# Reshaping a nanobody against nucleoid-associated protein HMPREF0863_00316

The surface covered by the starting nanobody was a strip of methionine, leucine and alanine, edged with glutamines, along the N-terminal helix of HMPREF0863_00316, a nucleoid-associated protein from Bacillota. All structures and binding outcomes here were computed, and none came from an assay.

Target sequence: MNMQSLLKQAQKMQKELAKAEELLNKQTYDSTMGGGVVKVTVKGSMEIETICIDEALLEKDGKEDLEEMLKSAINDALSKAVKDKEQKMNALTGGVKMPGGF

Starting nanobody: QVQLQESGGGLVQPGGSLRLSCAASGRTFGIIFMSWFRQAPGKEREFVATAFRVYGSTFYADSVQGRFTVSRDNAKNTVYLQMNSLKPEDTAVYYCAILIEIGPNDYRDYWGQGTQVTVSS

Computed backbone of the complex, before any changes:
């Protein structure tokens, strides 16, 4: 085992980590508010994938409730995404060395 | 650009333990791995152990597997080698080595001056 062989092994592991991160960015995370009248789905990339709103909230009198529930649902979905990605990436970076192991 | 400071070598009886340290200072951004090599009198330098940045992975030569443990403190840019169950054949100068990426596909290795480990009655 020499420095060049160690470098090649490190490069292989870096590529495997990048692939794992890419997959985590495609995962989805849901949040609902008001018993399901607002539902938000975000991706691990922190992009919002979908927003679903019950028609009952689309009245003028529903504006403040819609804004509050939407804010809460988005923040909750993003929080879930951050926590899950951190947990899974920490497991990969602190795990036991194994062939192709994640 | 990078300085390596090794410490922890010495004389120990068979079955004893030592802990080596190697601190990297200077331009330490881009360290890919930190490794230990050793050279006994009249022999070629041989690999002992490495700590990779990626996955926190470690790798050992067969002759030290289960007896030696490599670890690193990334905040201090320091690698350690815990040597247990030492044998006379572990007697050598132990070198710290690091590999740094200084540009795209441009790598530099740096070596310490070594620390003597002697296992003798």
């Amino acid at each position: 085992m020499n420095m060049q062989s160690l470098l090649k092994q490190a490069q292989k592991m870096q590529k495997e980590l990048a692939k794992a991160e890419e997959l985590l960015n495609k995962q989805t995370y849901d949040s609902t508010m008001g018993g399901g009248v607002v539902k938000v789905t975000v991706k691990g990339s922190m992009e919002i994938e979908t927003i679903c709103i019950d028609e009952a909230l689309l009245e003028k009198d529903g504006k403040e409730d819609l804004e509050e529930m939407l804010k809460s649902a988005i923040n909750d979905a993003l929080s879930k995404a951050v926590k899950d990605k951190e947990q899974k990436m920490n497991a990969l970076t602190g795990g036991v060395k194994m062939p192709g192991g994640f | 650009q990078v300085q390596l400071q090794e410490s922890g070598g010495g004389l120990v009886q068979p079955g004893g333990s030592l802990r080596l340290s190697c601190a990297a200072s200077g331009r330490t951004f881009g360290i890919i791995f930190m490794s230990w090599f050793r050279q006994a009198p009249g022999k070629e330098r041989e690999f002992v152990a490495t700590a990779f940045r990626v996955y926190g992975s470690t790798f050992y030569a067969d002759s030290v597997q289960g007896r030696f443990t490599v670890s690193r403190d990334n905040a201090k840019n320091t690698v350690y080698l815990q040597m247990n169950s030492l044998k006379p054949e572990d007697t050598a100068v132990y070198y710290c080595a690091i590999l740094i990426e200084i540009g795209p596909n441009d790598y530099r290795d740096y070596w310490g001056q070594g620390t003597q480990v002697t296992v003798s009655s």

Numbering runs sequentially along each chain, without an antibody scheme. The binder's F33, F37, F47, L99 and W111 gathered around target M1, M3, L6 and L7. In CDR2, F52, V54 and Y55 followed the helix to target L17, while Y107 in CDR3 hydrogen-bonded to target Q11. Each candidate was compared with the parent sequence, the best design up to that point.

## Candidate 1: R53→G/V54→I/Y55→F/I102→P

These changes were predicted to diminish binding. Binder V54 and Y55 had rested on target M13, while R53 and I102 had lacked steady contacts. No reliable pose emerged, though glycine and proline may have altered the loop shapes.

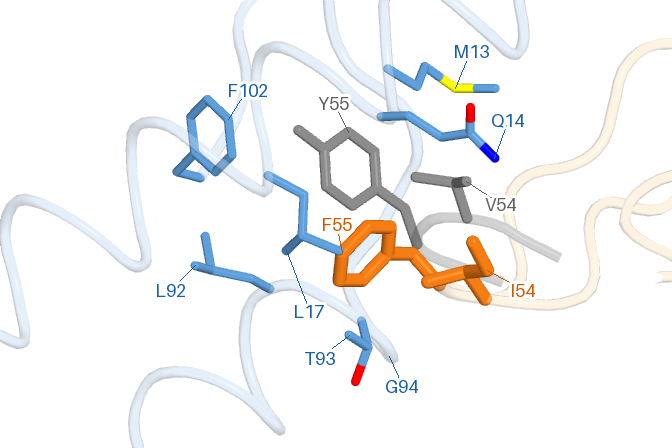
Binder Y55→F/V54→I overlaid on the parent pose near target M13, Q14 and L17, with old side chains gray, new ones orange and target residues blue. Only one of the repeated predictions is pictured each time, with dashes for its possible hydrogen bonds; the text follows the consensus of the predictions, so the two can differ.

## Candidate 2: F52→Y/V54→A

This pair ranked level with the parent sequence and was not kept. Binder F52 had covered target L6, Q9, A10 and M13, and V54 had touched target M13 and Q14. The contacts of the added hydroxyl and shortened side chain remained uncertain.

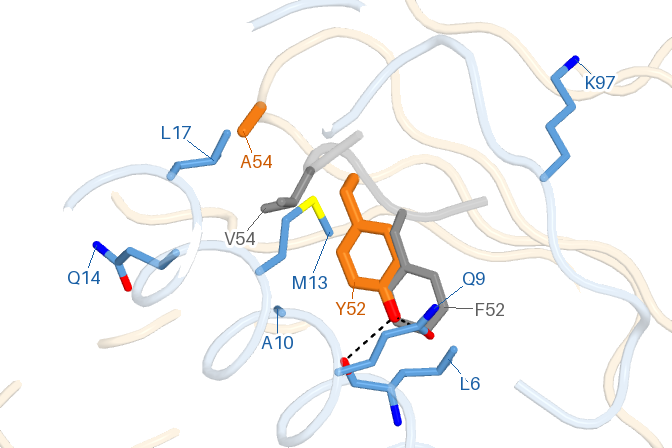
Binder F52→Y/V54→A beside target L6, Q9, A10, M13 and Q14.

## Candidate 3: F33→M/Y55→F/L99→I/Y107→W

The calculation disfavored this set. Binder F33, L99 and Y107 had all met target L7, so replacing them together may have disturbed a shared fit. There was no dependable pose to check this against.

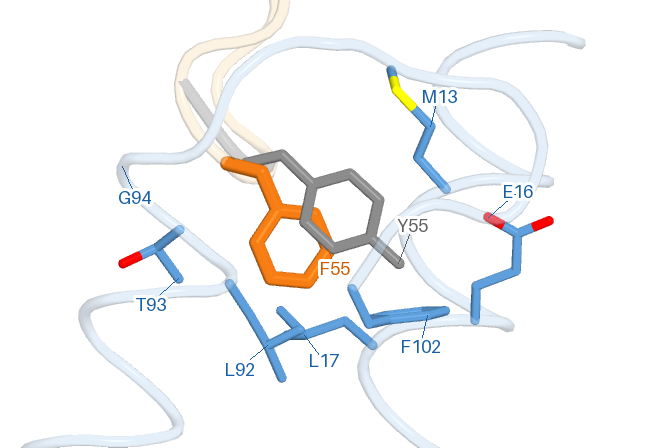
Binder Y55→F superimposed on the parent pose near target M13, E16 and L17.

## Candidate 4: V54→I/Y55→F

These changes were expected neither to help nor to hurt, and the parent sequence stayed. The larger I54 added target L17 to M13 and Q14. Binder F55 lost tyrosine's hydrogen bonding to the helix backbone but reached target E16 and L92, with a backbone hydrogen bond to the latter. Gains and losses may have cancelled.

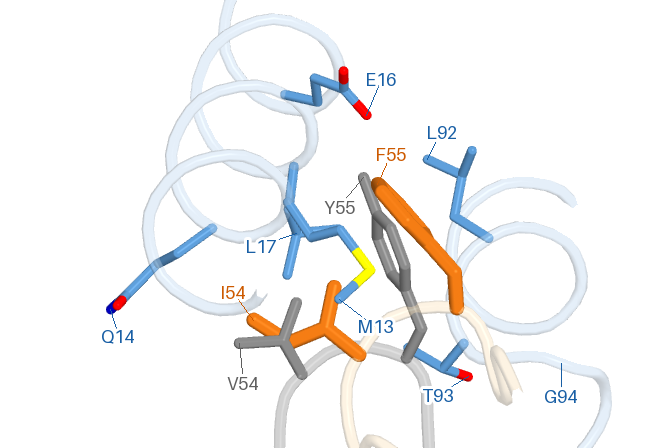
Binder Y55→F/V54→I among target M13, Q14, E16, L17 and L92.

## Candidate 5: G30→A/R53→S/Y55→F/Y107→W

This combination was predicted to boost binding and became the parent sequence. Binder positions 30 and 53, previously without steady partners, now met the target's C-terminal loop: A30 at P99, and S53 at V96 and M98. Framework N74 also hydrogen-bonded to the backbone of target G94.

Binder F55 bridged the helix and target L92, while W107 lay against target L7 and Q11 without the former hydrogen bond. Engaging a second surface plausibly explained the gain, although no single change could be credited.

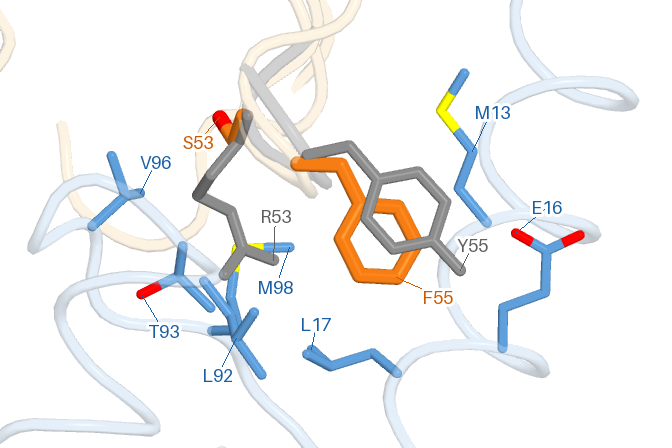
Binder Y55→F/R53→S near target M13, L17, L92, V96 and M98, with the old binder laid onto the new pose.

## Candidate 6: S35→G/F55→M

The pair ranked lower. Binder S35 had only grazed target L6, whereas F55 had sat among target M13, E16, L17 and L92. The complex could not be modelled reliably, but flexible methionine may have filled that site less well than a flat ring.

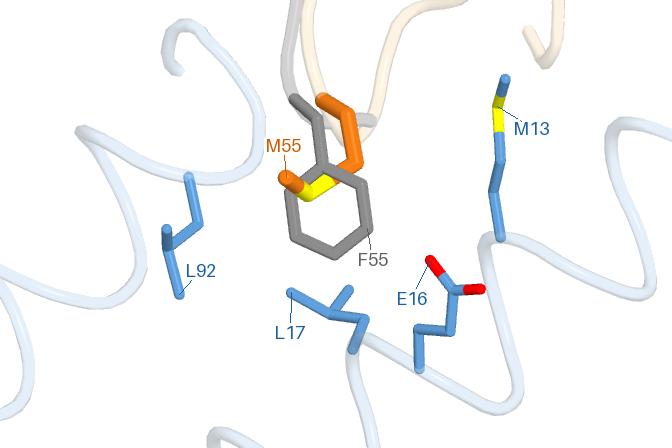
Binder F55→M placed on the parent pose beside target M13, E16, L17 and L92.

## Candidate 7: F52→Y/E101→L

The calculation favored these changes, and both were carried forward. Binder Y52 kept the ring's packing and added a hydrogen bond to the backbone of target L6. Binder L101 touched target P99 as glutamate had, perhaps suiting the nonpolar proline better. Y52 had also appeared in a neutral pair, so its share of the gain was unclear.

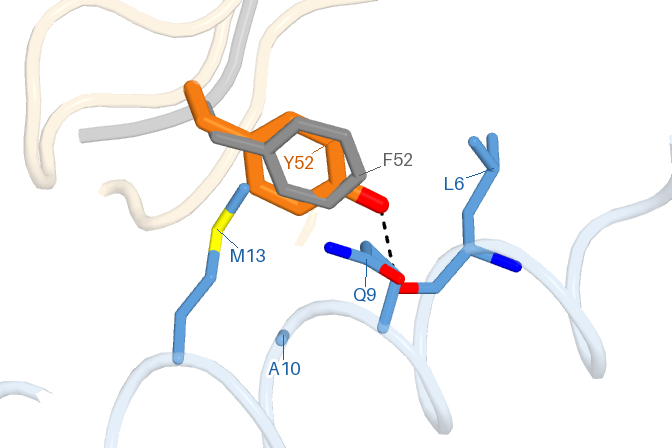
Binder F52→Y against target L6, Q9, A10 and M13.

## Candidate 8: V54→I/I102→E

This pair was expected to help and entered the parent sequence. Binder I54 kept target M13 and exchanged L17 for M98, spanning helix and loop, while F59 gained target M1. Binder position 102 only brushed target P99 before and after. Better packing and a more polar residue at the rim were both possible explanations.

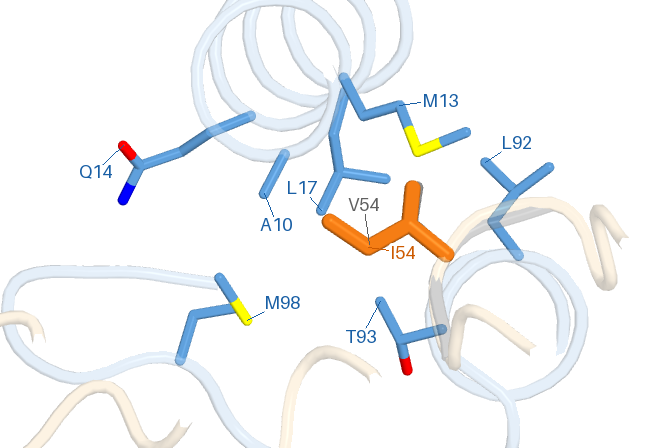
Binder V54→I with target M13, L17, L92 and M98.

## Candidate 9: Y52→A/F55→L

These changes were predicted to diminish binding sharply. Binder Y52 had lain along the target helix from L6 to M13, and F55 had linked that helix to target L92. No trustworthy pose remained, probably because losing both rings removed much of CDR2's packing surface.

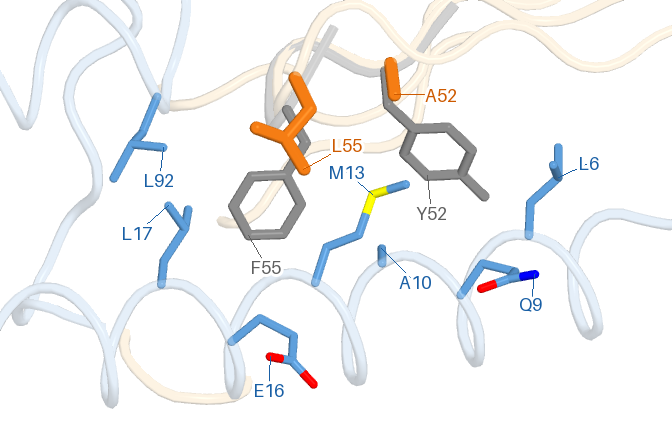
Binder Y52→A/F55→L near target L6, Q9, M13, L17 and L92.

## Candidate 10: F55→R/S57→T/L99→T/G103→V

This set ranked far lower. Binder S57 and G103 had been marginal contacts, but arginine brought charge to F55's largely nonpolar site, and threonine shortened the side chain that had met target L7. Either could have been costly, though the new contacts were unresolved.

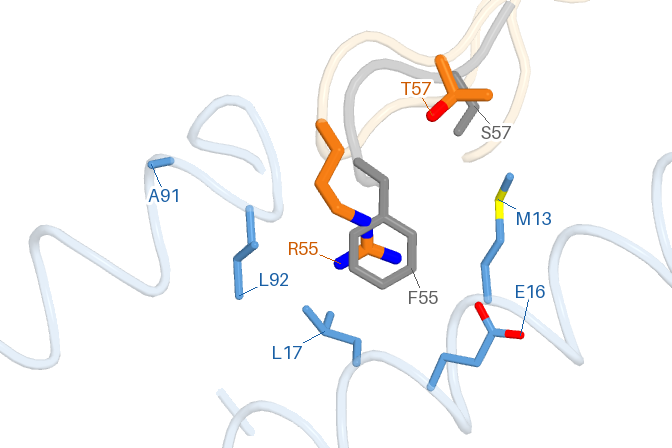
Binder F55→R/S57→T overlaid on the parent pose near target M13, E16, L17 and L92.

## Candidate 11: F29→S/A30→G/T58→R/W107→Y

Together, these changes were expected to hurt. Binder positions 29 and 58 had no steady contacts either way, and position 30 still skimmed the target loop. Binder Y107 lost tryptophan's packing against target A10 and Q14 but hydrogen-bonded to Q14, while I54 gained helix contacts. This mixed picture did not clearly explain the decline.

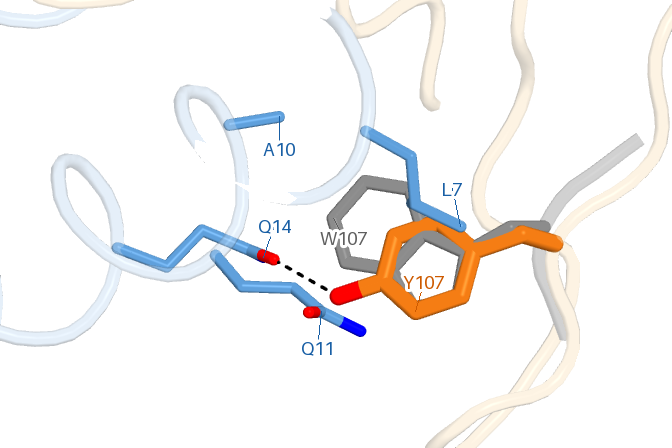
Binder W107→Y beside target L7, A10, Q11 and Q14.

## Candidate 12: A30→G/F33→H/Y52→T/S53→M

The calculation strongly disfavored this combination. Binder F33 had touched target M3 and L6, Y52 the helix, and S53 target V96. Without a credible pose, plausible causes included the lost ring at 52 and a polar histidine facing nonpolar residues.

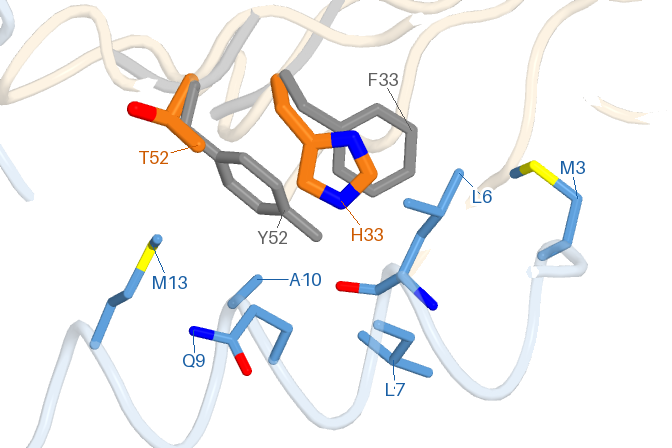
Binder Y52→T/F33→H superimposed on the parent pose near target M3, L6, Q9 and M13.

## Candidate 13: P104→M/W107→L

This pair was expected to hurt considerably. Binder W107 had spread across target L7, A10, Q11 and Q14, while P104 had hardly reached target G100. The new arrangement was uncertain. Leucine may have covered too little helix, or losing proline may have loosened CDR3.

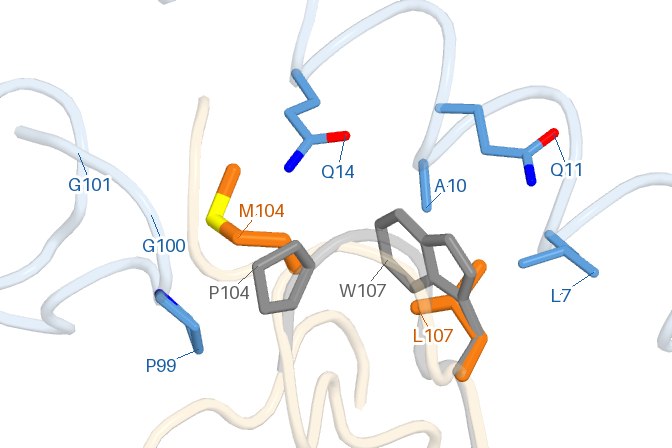
Binder W107→L/P104→M placed on the parent pose near target L7, Q11, Q14 and G100.

## Candidate 14: F33→M/Y52→G/S53→Q/F59→W

These changes ranked lower. Binder G52 retained none of tyrosine's contacts, M33 shifted from target M3 and L6 to Q9 and A10, and W59 lost target M13. Binder Q53 gained a hydrogen bond to the backbone of target T93, but N74 lost its bond to target G94. Thinner coverage of the helix may have outweighed the gains.

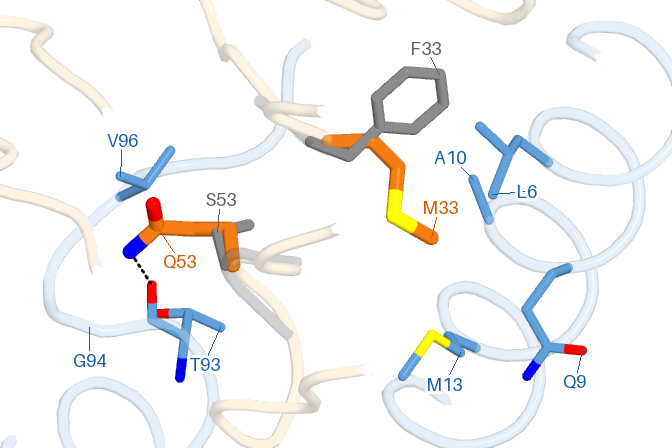
Binder S53→Q/F33→M with target Q9, A10, T93 and V96.

## Candidate 15: F33→G/T58→R

The pair was predicted to boost binding and was kept. Binder G33 gave up the contacts with target M3 and L6, and position 58 still had no steady partner, so direct contacts did not explain the result. Elsewhere, binder Y52 gained a hydrogen bond to target Q9, and S53 made a backbone hydrogen bond with target G94. The interface may have resettled, but neither change was tested alone.

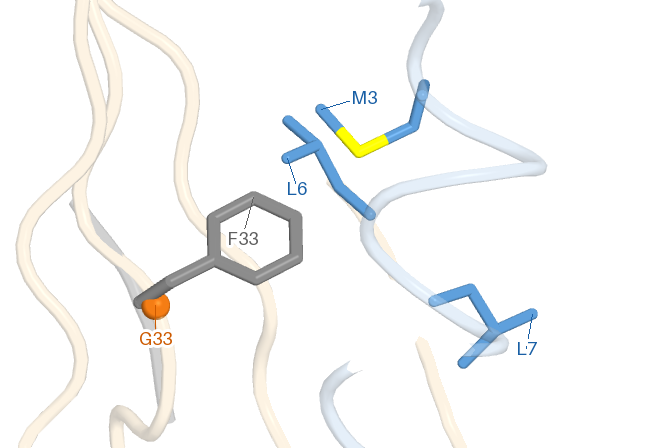
Binder F33→G beside target M3, L6 and L7.

## Candidate 16: F55→N/N105→P

These changes were heavily disfavored by the calculation. Binder N105 had only grazed target Q14, whereas F55 had nestled among target M13, E16, L17 and L92. No convincing pose was found. Small, polar asparagine probably suited that site poorly, and proline may also have distorted CDR3.

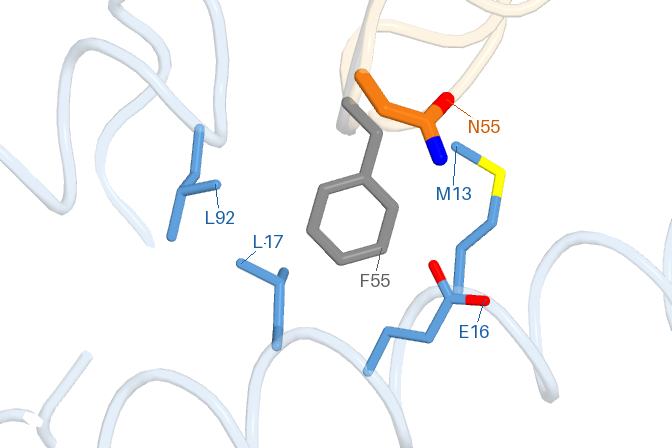
Binder F55→N among target M13, E16, L17 and L92.

## The final design and what this target wants

Candidate 15 was the best overall and ranked far higher than the start, with moderate confidence in its predicted interface. It carried G30→A/F33→G/F52→Y/R53→S/V54→I/Y55→F/T58→R/E101→L/I102→E/Y107→W.

Final sequence: QVQLQESGGGLVQPGGSLRLSCAASGRTFAIIGMSWFRQAPGKEREFVATAYSIFGSRFYADSVQGRFTVSRDNAKNTVYLQMNSLKPEDTAVYYCAILILEGPNDWRDYWGQGTQVTVSS

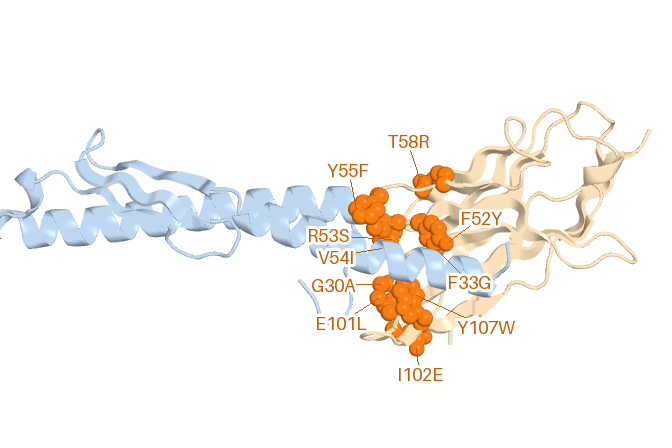
The whole final complex, with the target pale blue, the binder pale orange and side chains that differ from the start as orange spheres.

The predictions favored a binder that covered the target's N-terminal helix and also engaged its C-terminal loop. Nonpolar binder residues F37, F47, L99 and W111 enclosed the start of the target chain. Farther along, aromatic Y52 and W107 lay on the helix, I54 met target M13, and F55 bridged to target L92. At the loop, binder A30, I32 and L101 offered nonpolar surfaces to target M98 and P99, while the polar S53 and N74 hydrogen-bonded to the backbone of target G94.

The main things to avoid were non-aromatic residues at binder positions 52, 55 and 107. Every candidate with one ranked lower, though each also carried other changes. Bulk was not favored everywhere, since the best design had glycine in place of the ring at position 33.